Mutational analysis of a minibinder against a peptidyl-prolyl cis-trans isomerase

The target was a peptidyl-prolyl cis-trans isomerase from Planctomycetota.

Target sequence: MTKFLLFTLMFCLVSMVSPDNTSAEDEKPILKPGPADSQEKEAPGSIDEDASAEFKKTESGLKYRILRKSDKAKPKATDKVQVHYKGWLDNKTIFDSSYRRGQKIAFPLNRVIPGWTEGMQLVGEGGMIELEIPSKIGYGPRGAPPTIPGNATLHFIVELFEIQ

Starting binder sequence: QNLEDFDYLKYQLEVLENPESYDPLEMLAVFDFPPLENYSLEEIEEVKEKILDQFEELIDEGDEDERDFFEQVKEQFEKAYEERKEKEEEQ

Predicted structure:
């Protein structure tokens, strides 16, 4: 064995052990943009590799996590936003999806359920947010027939493309 | 309300006839996943003209934001109907 071969083995060992400052992170759950849906005409966009799997909770009871960060402006409650979104129930049944339609949609934030109004103000233009909306800031005991039963927790991913 | 007794086509029309009573996400959900296979094309055609007339009224009378929104929902309805009609013709 030559000194060169020993050095090569040490370099390879260092490279193979080097910087697994991600080693604990190799076991992180892989975040997905909601339930899989074979009917999507457009796929949800990318999720940041370093996105936290942990939900934050606001005073209203809204839970959220940022799937893709943006440093651009965040909407205000009076803004109109252009989005792609997918909504589902606790049992993973998808009740609405702009990805299935293959078309972005725009609507004013002051006309939507309170959980959306609050949640969309937490993400910058170009970002993606996941929302978990308890029924009290969603559709309440009545739901939204025929697709959303009463007292449902609502799950969404929302990609914010434009503040209009 | 019992989903088996629910008249989806009547509900679509009610939503459009009372737009202030429903939020935009609810309206989109009503027009996104219609169980149109539960209806004959004749039943759909009977309601379709009323639905389109109601969309045109809302679009014609609305402000810029309302027109933009209802045009998008109308397009979703038209796509769902054409897909249902195409499926029937392929049988």
């Amino acid at each position: 064995m030559t000194k060169f071969l020993l050095f090569t083995l040490m370099f390879c060992l260092v490279s193979m052990v080097s910087p697994d400052n991600t080693s604990a992170e190799d076991e992180k759950p892989i975040l997905k943009p909601g339930p899989a849906d074979s009917q999507e005409k457009e796929a949800p966009g990318s999720i940041d590799e370093d996105a936290s799997a942990e939900f934050k909770k606001t005073e209203s009871g809204l839970k959220y996590r940022i799937l893709r960060k943006s440093d651009k402006a965040k909407p205000k409650a009076t803004d109109k936003v252009q989005v792609h979104y997918k909504g589902w129930l606790d049992n993973k049944t998808i009740f609405d999806s702009s990805y299935r339609r293959g078309q972005k949609i725009a609507f004013p934030l002051n006309r939507v359920i309170p959980g959306w109004t609050e949640g969309m103000q937490l993400v910058g233009e170009g970002g993606m947010i996941e929302l978990e909306i308890p029924s009290k800031i969603g559709y309440g005991p009545r739901g939204a027939p025929p697709t959303i039963p009463g007292n449902a927790t609502l799950h969404f991913i929302v990609e914010l493309f434009e503040i209009q | 309300q019992n989903l088996e007794d629910f008249d989806y086509l009547k509900y679509q029309l009610e939503v459009l006839e009372n737009p202030e009573s429903y939020d935009p996400l609810e309206m989109l959900a009503v027009f996104d996943f219609p169980p149109l296979e539960n209806y004959s094309l004749e039943e759909i055609e009977e309601v379709k003209e009323k639905i389109l007339d109601q969309f045109e009224e809302l679009i014609d009378e609305g402000d810029e934001d309302e027109r933009d929104f209802f045009e998008q929902v109308k397009e979703q309805f038209e796509k769902a109907y054409e897909e249902r009609k195409e499926k029937e013709e392929e049988q």

All structures and outcomes described here were predicted computationally, and none was tested by experiment.

1. The binder mutations L25->W in helix 2 and D65->Q in helix 4 were together predicted to weaken binding relative to the starting design, which remained the reference. L25 had nestled among target Y85, F107, V112, I113 and W116, while D65 had formed a salt bridge with target K80. The variant could not be placed reliably, so crowding by tryptophan and loss of the charge pair both remained possible causes.

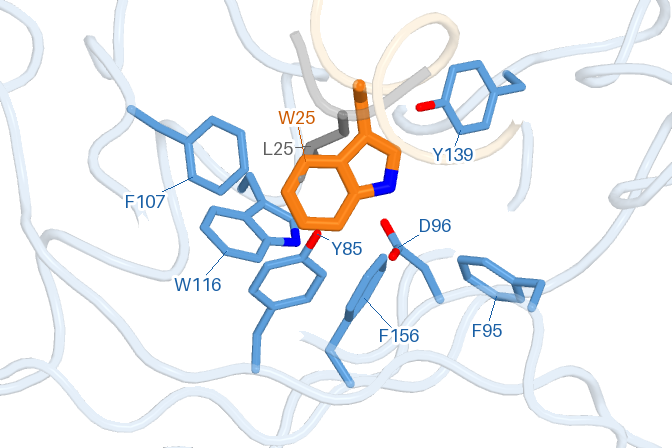
L25->W near target Y85, F107 and W116, with the old side chain in gray, the new one in orange and target residues in blue. Here and below, any dashes link polar atoms that lie close in one sampled model; the text goes by what most predictions agree on, which may be fewer bonds.

2. With D23->Y and P24->D, the binder was predicted to bind more weakly. D23, in the loop before helix 2, had hydrogen-bonded to target Y139 and the I113 backbone, and P24 had rested against target F107 and R111. No dependable complex emerged, and the loss could not be assigned to either mutation.

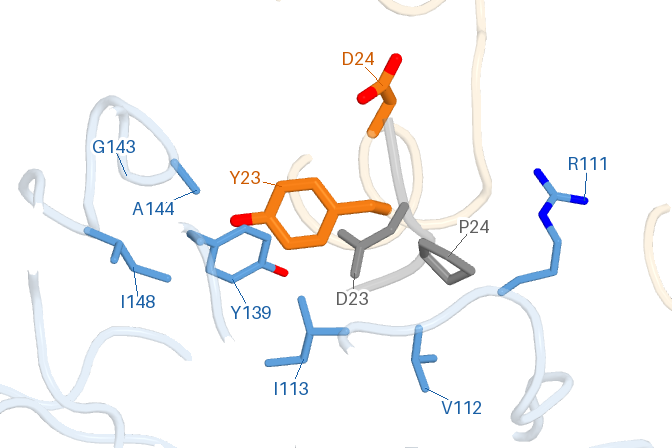
D23->Y and P24->D overlaid on the reference pose, near target R111, I113 and Y139.

3. On its own, L25->A was predicted to weaken binding. Although the variant's position was uncertain, alanine was probably too short to fill the hydrophobic pocket around target F107, V112 and W116. Taken with round 1, this suggested a pocket suited to a medium-sized nonpolar side chain.

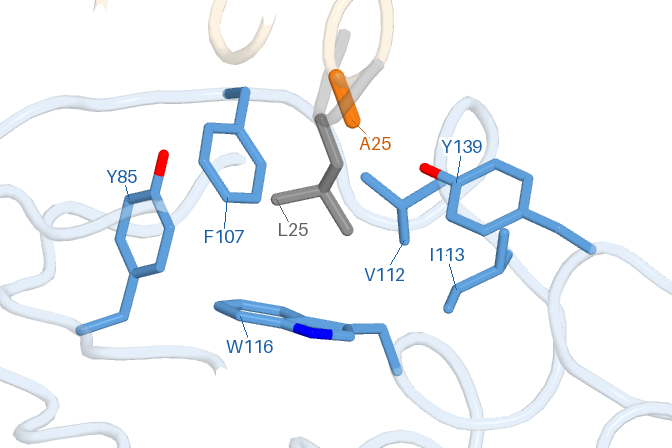
L25->A overlaid on the reference pose, among target Y85, F107, V112 and W116.

4. E83->R, in helix 4, left predicted binding essentially unchanged and was not retained. The glutamate's salt bridge with target K41 disappeared, and arginine found no lasting partner. That charge pair apparently contributed little.

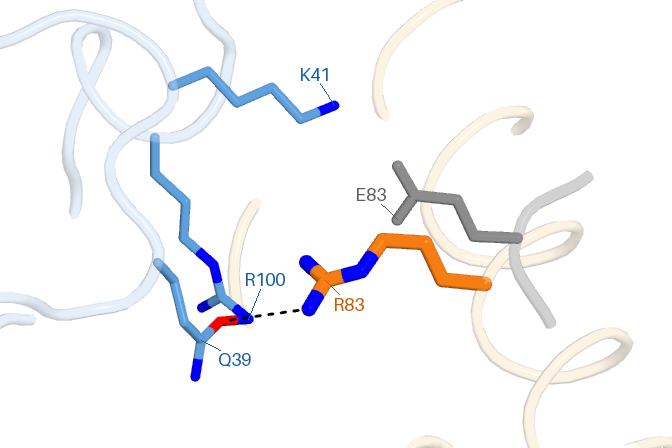
E83->R beside target Q39, K41 and R100.

5. Y8->V, in helix 1, made no appreciable difference to predicted binding, and the reference was kept. Valine only grazed target P146, against which tyrosine had packed. Elsewhere, binder F69 gained contact with target F107, and binder F33 lost contact with target D96.

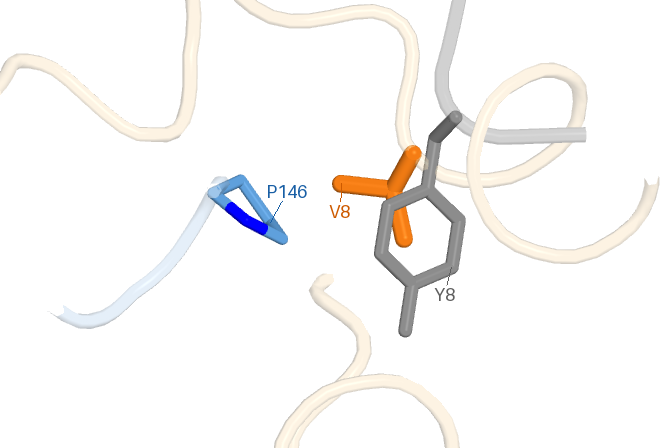
Y8->V beside target P146.

6. Weaker binding was predicted for D23->N combined with L28->S. In the reference, D23 had hydrogen-bonded to target I113 and Y139, and L28 in helix 2 had covered target I105 and F107. Asparagine removed the charge and serine offered less nonpolar surface, but neither effect was isolated, and the variant had no reliable placement.

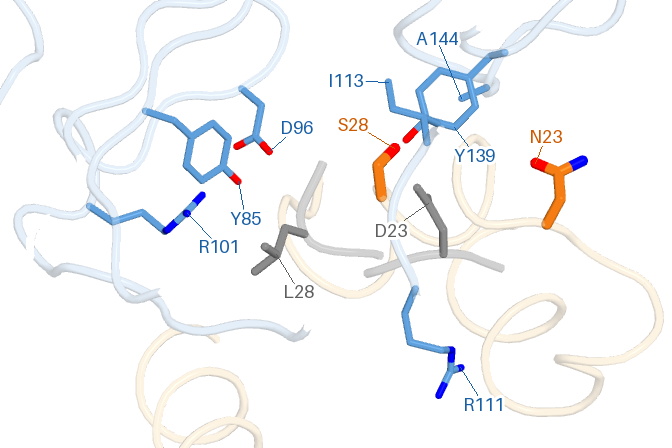
D23->N and L28->S overlaid on the reference pose, with target Y85, D96, I113 and Y139.

7. The L28->P variant was predicted to bind about as tightly as the reference and was not carried forward. Proline made no persistent target contact in place of leucine's packing on target I105 and F107, and the binder adopted a different pose. The result therefore did not show that proline was tolerated in the original arrangement.

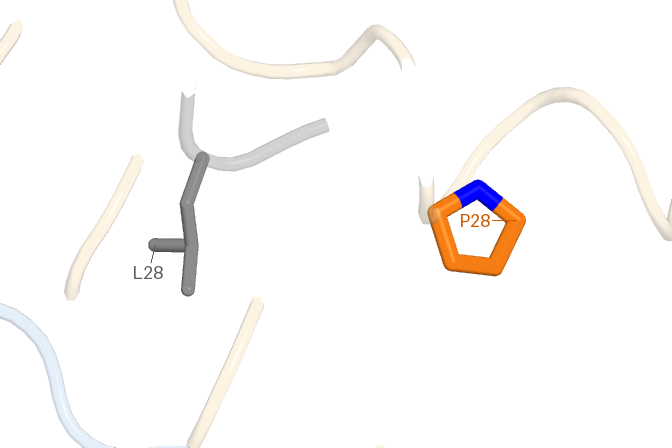
L28->P with the old binder overlaid on the new pose and no target residue near enough to draw.

8. Pairing D23->Y with E26->L was predicted to weaken binding. Both original residues had engaged target Y139, with E26 in helix 2 hydrogen-bonding through its backbone and also touching target A144. The new complex was poorly defined. D23->Y had also featured in round 2, which cast suspicion on it without clearing E26->L.

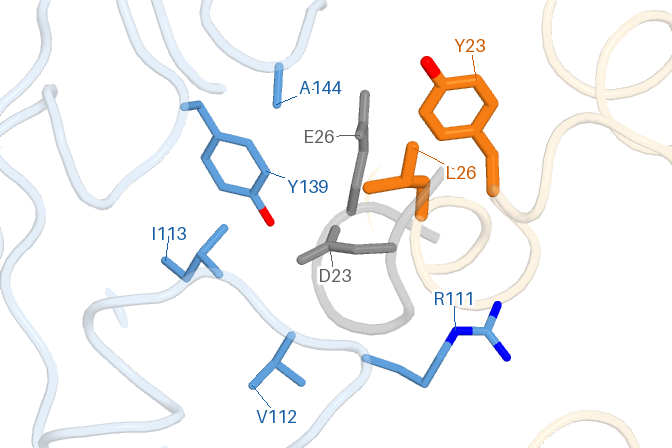
D23->Y and E26->L overlaid on the reference pose, near target I113, Y139 and A144.

9. Predicted binding held steady with the loop mutation F33->V, which was not kept. Phenylalanine had lain against target F95, D96 and R100, whereas valine merely brushed target T147. The aromatic ring thus seemed dispensable at this partly charged site.

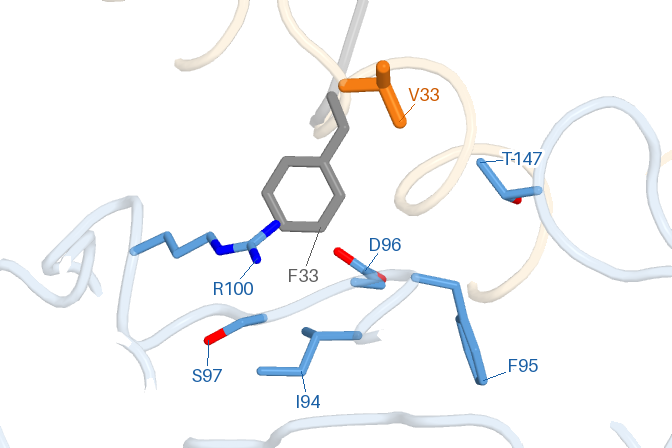
F33->V with target F95, D96, R100 and T147.

10. F33->N and Q76->M together were predicted to strengthen binding, and this variant became the reference. N33 exchanged aromatic packing for a hydrogen bond to target Q39, while M76 in helix 4 lay against target R101, as glutamine had. Binder P24 shifted from target F107 to V112, and binder L28 and D65 gained contacts with target Y85 and P108, respectively. Asparagine may have suited its polar surroundings, and methionine the arginine's aliphatic stem, but their contributions were not separated.

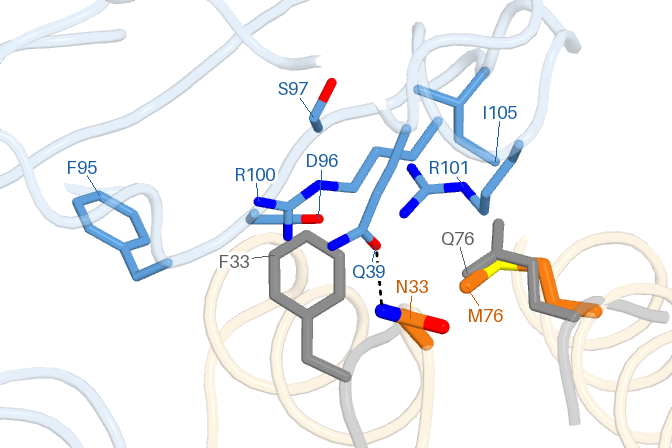
F33->N and Q76->M with target Q39, F95, R100 and R101.

11. The binder carrying L25->A and A29->V, both in helix 2, was predicted to bind far more weakly. L25 had filled the pocket at target F107, V112, I113 and W116, and A29 had sat against target D96. No trustworthy pose was obtained. Shortening L25 had already been unfavorable alone; valine may have added crowding, although the changed reference prevented a direct comparison.

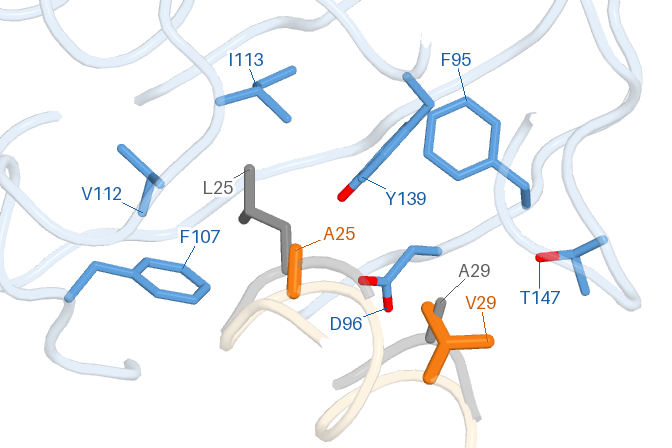
L25->A and A29->V with target D96, F107, V112 and I113.

12. F6->Y, in the N-terminal loop, was predicted to strengthen binding greatly and was adopted into the reference. Tyrosine kept the contact with target P146 and also reached P145, consistent with the tendency of aromatic rings to stack on prolines. Binder L3, Y8 and A29 all gained contact with target T147. This broader packing apparently outweighed the loss of hydrogen bonds from binder D23 and Q72 to the target backbone at I113 and A106, and of a salt bridge between binder E66 and target R111.

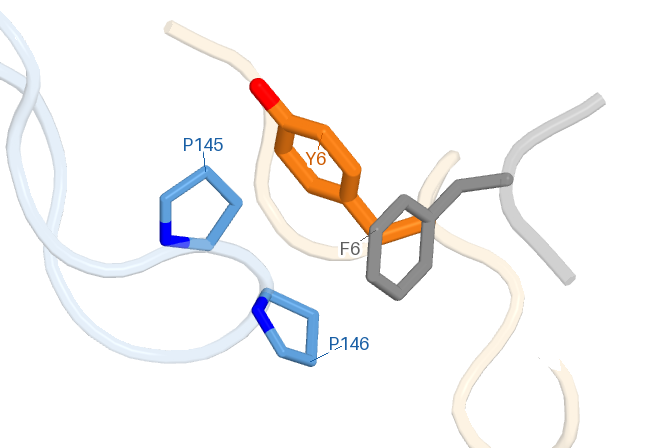
F6->Y beside target P145 and P146, with the old binder overlaid on the new pose.

13. Much weaker binding was predicted for F69->S in helix 4. Phenylalanine had packed against target I105, while serine maintained no target contact. Binder Y8 and A29 also lost target T147, and binder L28 lost target Y85, suggesting that the large nonpolar ring helped seat the binder as a whole.

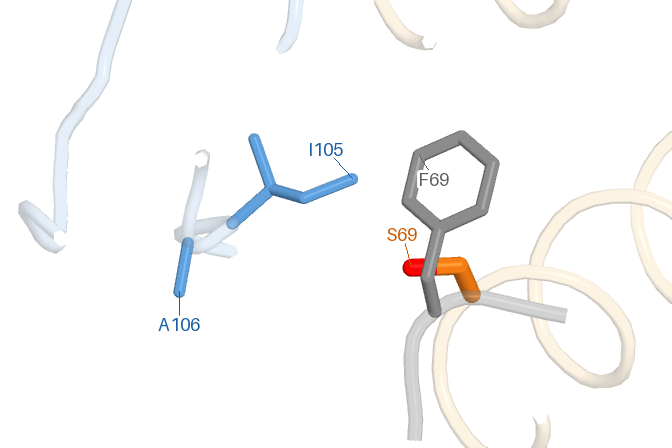
F69->S beside target I105 and A106.

14. The loop mutation D32->E was predicted to weaken binding. Glutamate preserved the salt bridges with target R100 and R101 and stayed near the like-charged D96, but lost the hydrogen bond to the target S97 backbone. Binder Y8 and A29 parted from target T147, and A29 also from target D96. Side-chain length therefore seemed to matter even with the charge conserved.

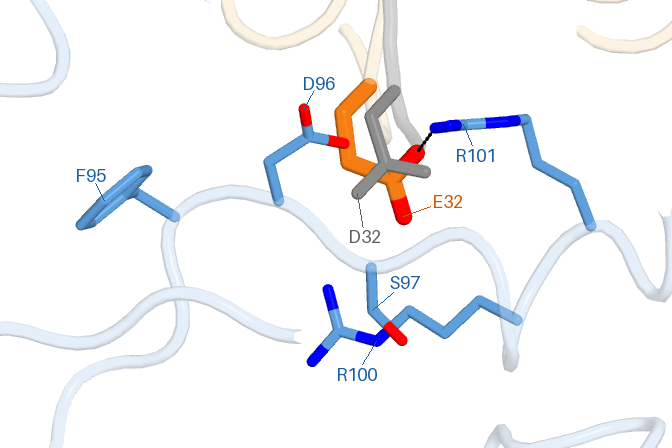
D32->E with target D96, S97, R100 and R101.

15. With D23->F alone, the binder was predicted to bind far more weakly. Aspartate had touched target V112 and Y139 and hydrogen-bonded to the latter. The variant could not be positioned with confidence, but a bulky ring unable to make that bond was a plausible cause. A preference for a small acidic residue also fitted rounds 2, 6 and 8.

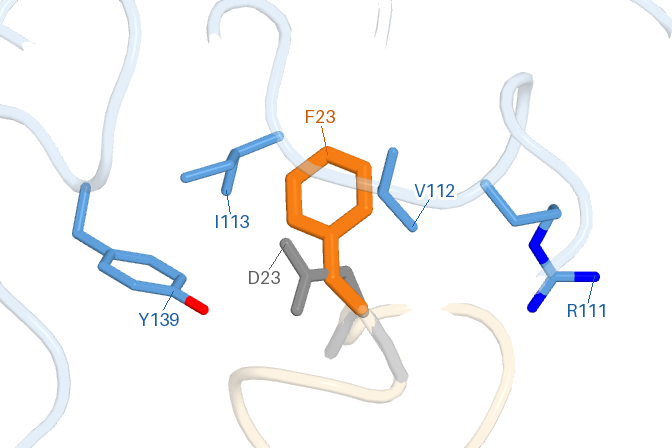
D23->F with target R111, V112, I113 and Y139.

16. The D68->L variant, altered in helix 4, was predicted to bind more tightly and became the reference. The salt bridge with target K80 was lost, and leucine formed no stable target contact. Binder N33 gained packing against target R100, while binder L28 lost target Y85. These contacts did not readily explain the improvement.

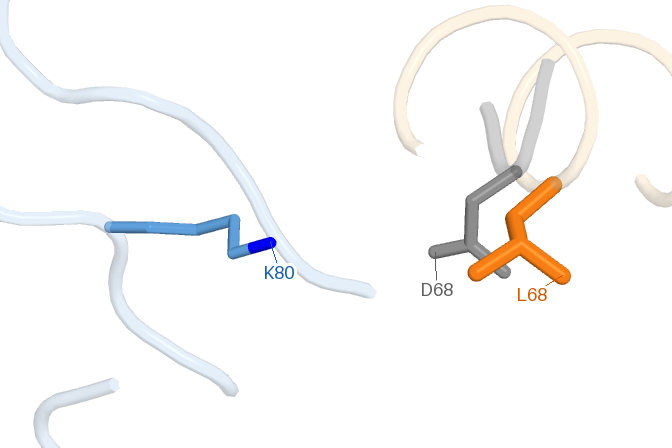
D68->L beside target K80.

17. Combining L28->P with N33->F was predicted to weaken binding severely. L28 had covered target I105 and F107, and N33 had engaged target Q39 and R100. The variant's pose was unresolved. Proline may have distorted helix 2 while phenylalanine removed a hydrogen bond, but neither could be blamed alone, particularly as L28->P had been neutral in a different pose in round 7.

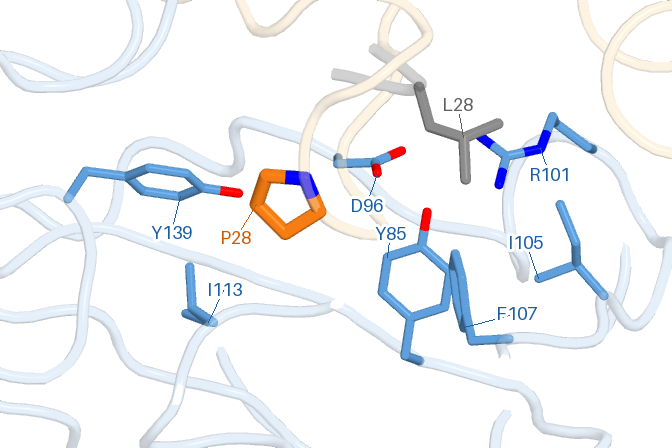
L28->P overlaid on the reference pose, near target Y85, I105 and F107.

The best design overall came from round 16. It carried F6->Y, F33->N, D68->L and Q76->M and was predicted to bind far more tightly than the starting binder.

Final binder sequence: QNLEDYDYLKYQLEVLENPESYDPLEMLAVFDNPPLENYSLEEIEEVKEKILDQFEELIDEGDEDERLFFEQVKEMFEKAYEERKEKEEEQ

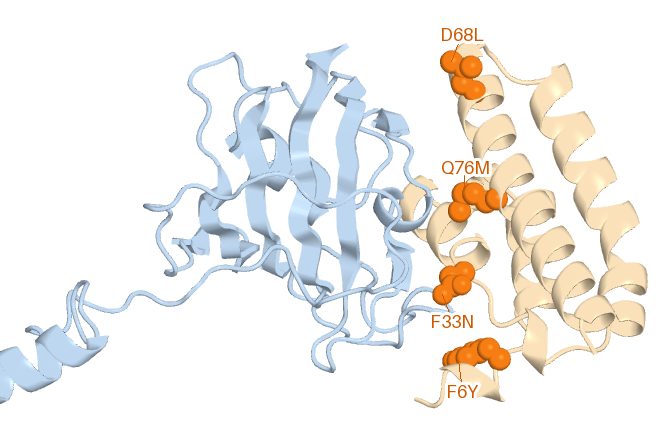
The final complex, with the target in pale blue, the binder in pale orange and side chains that differ from the start as orange spheres.

The predictions favored a nonpolar center: a medium-sized aliphatic residue at binder position 25, in the pocket of target Y85, F107, V112 and W116, and a large hydrophobic residue at 69, against target I105. Binder L28 adjoined this patch, although its evidence was mixed. Around the center, aspartate was preferred at 23, hydrogen-bonding to target Y139, and at 32, engaging target S97, R100 and R101. Tyrosine at 6 suited target P145 and P146. Asparagine at 33 and methionine at 76 were favored as a pair, and leucine at 68 for reasons that remained unclear, while the salt bridges from 68 and 83 appeared dispensable. The predictions argued against shrinking binder residues 25 or 69, placing an aromatic ring at 23, or lengthening the acidic side chain at 32.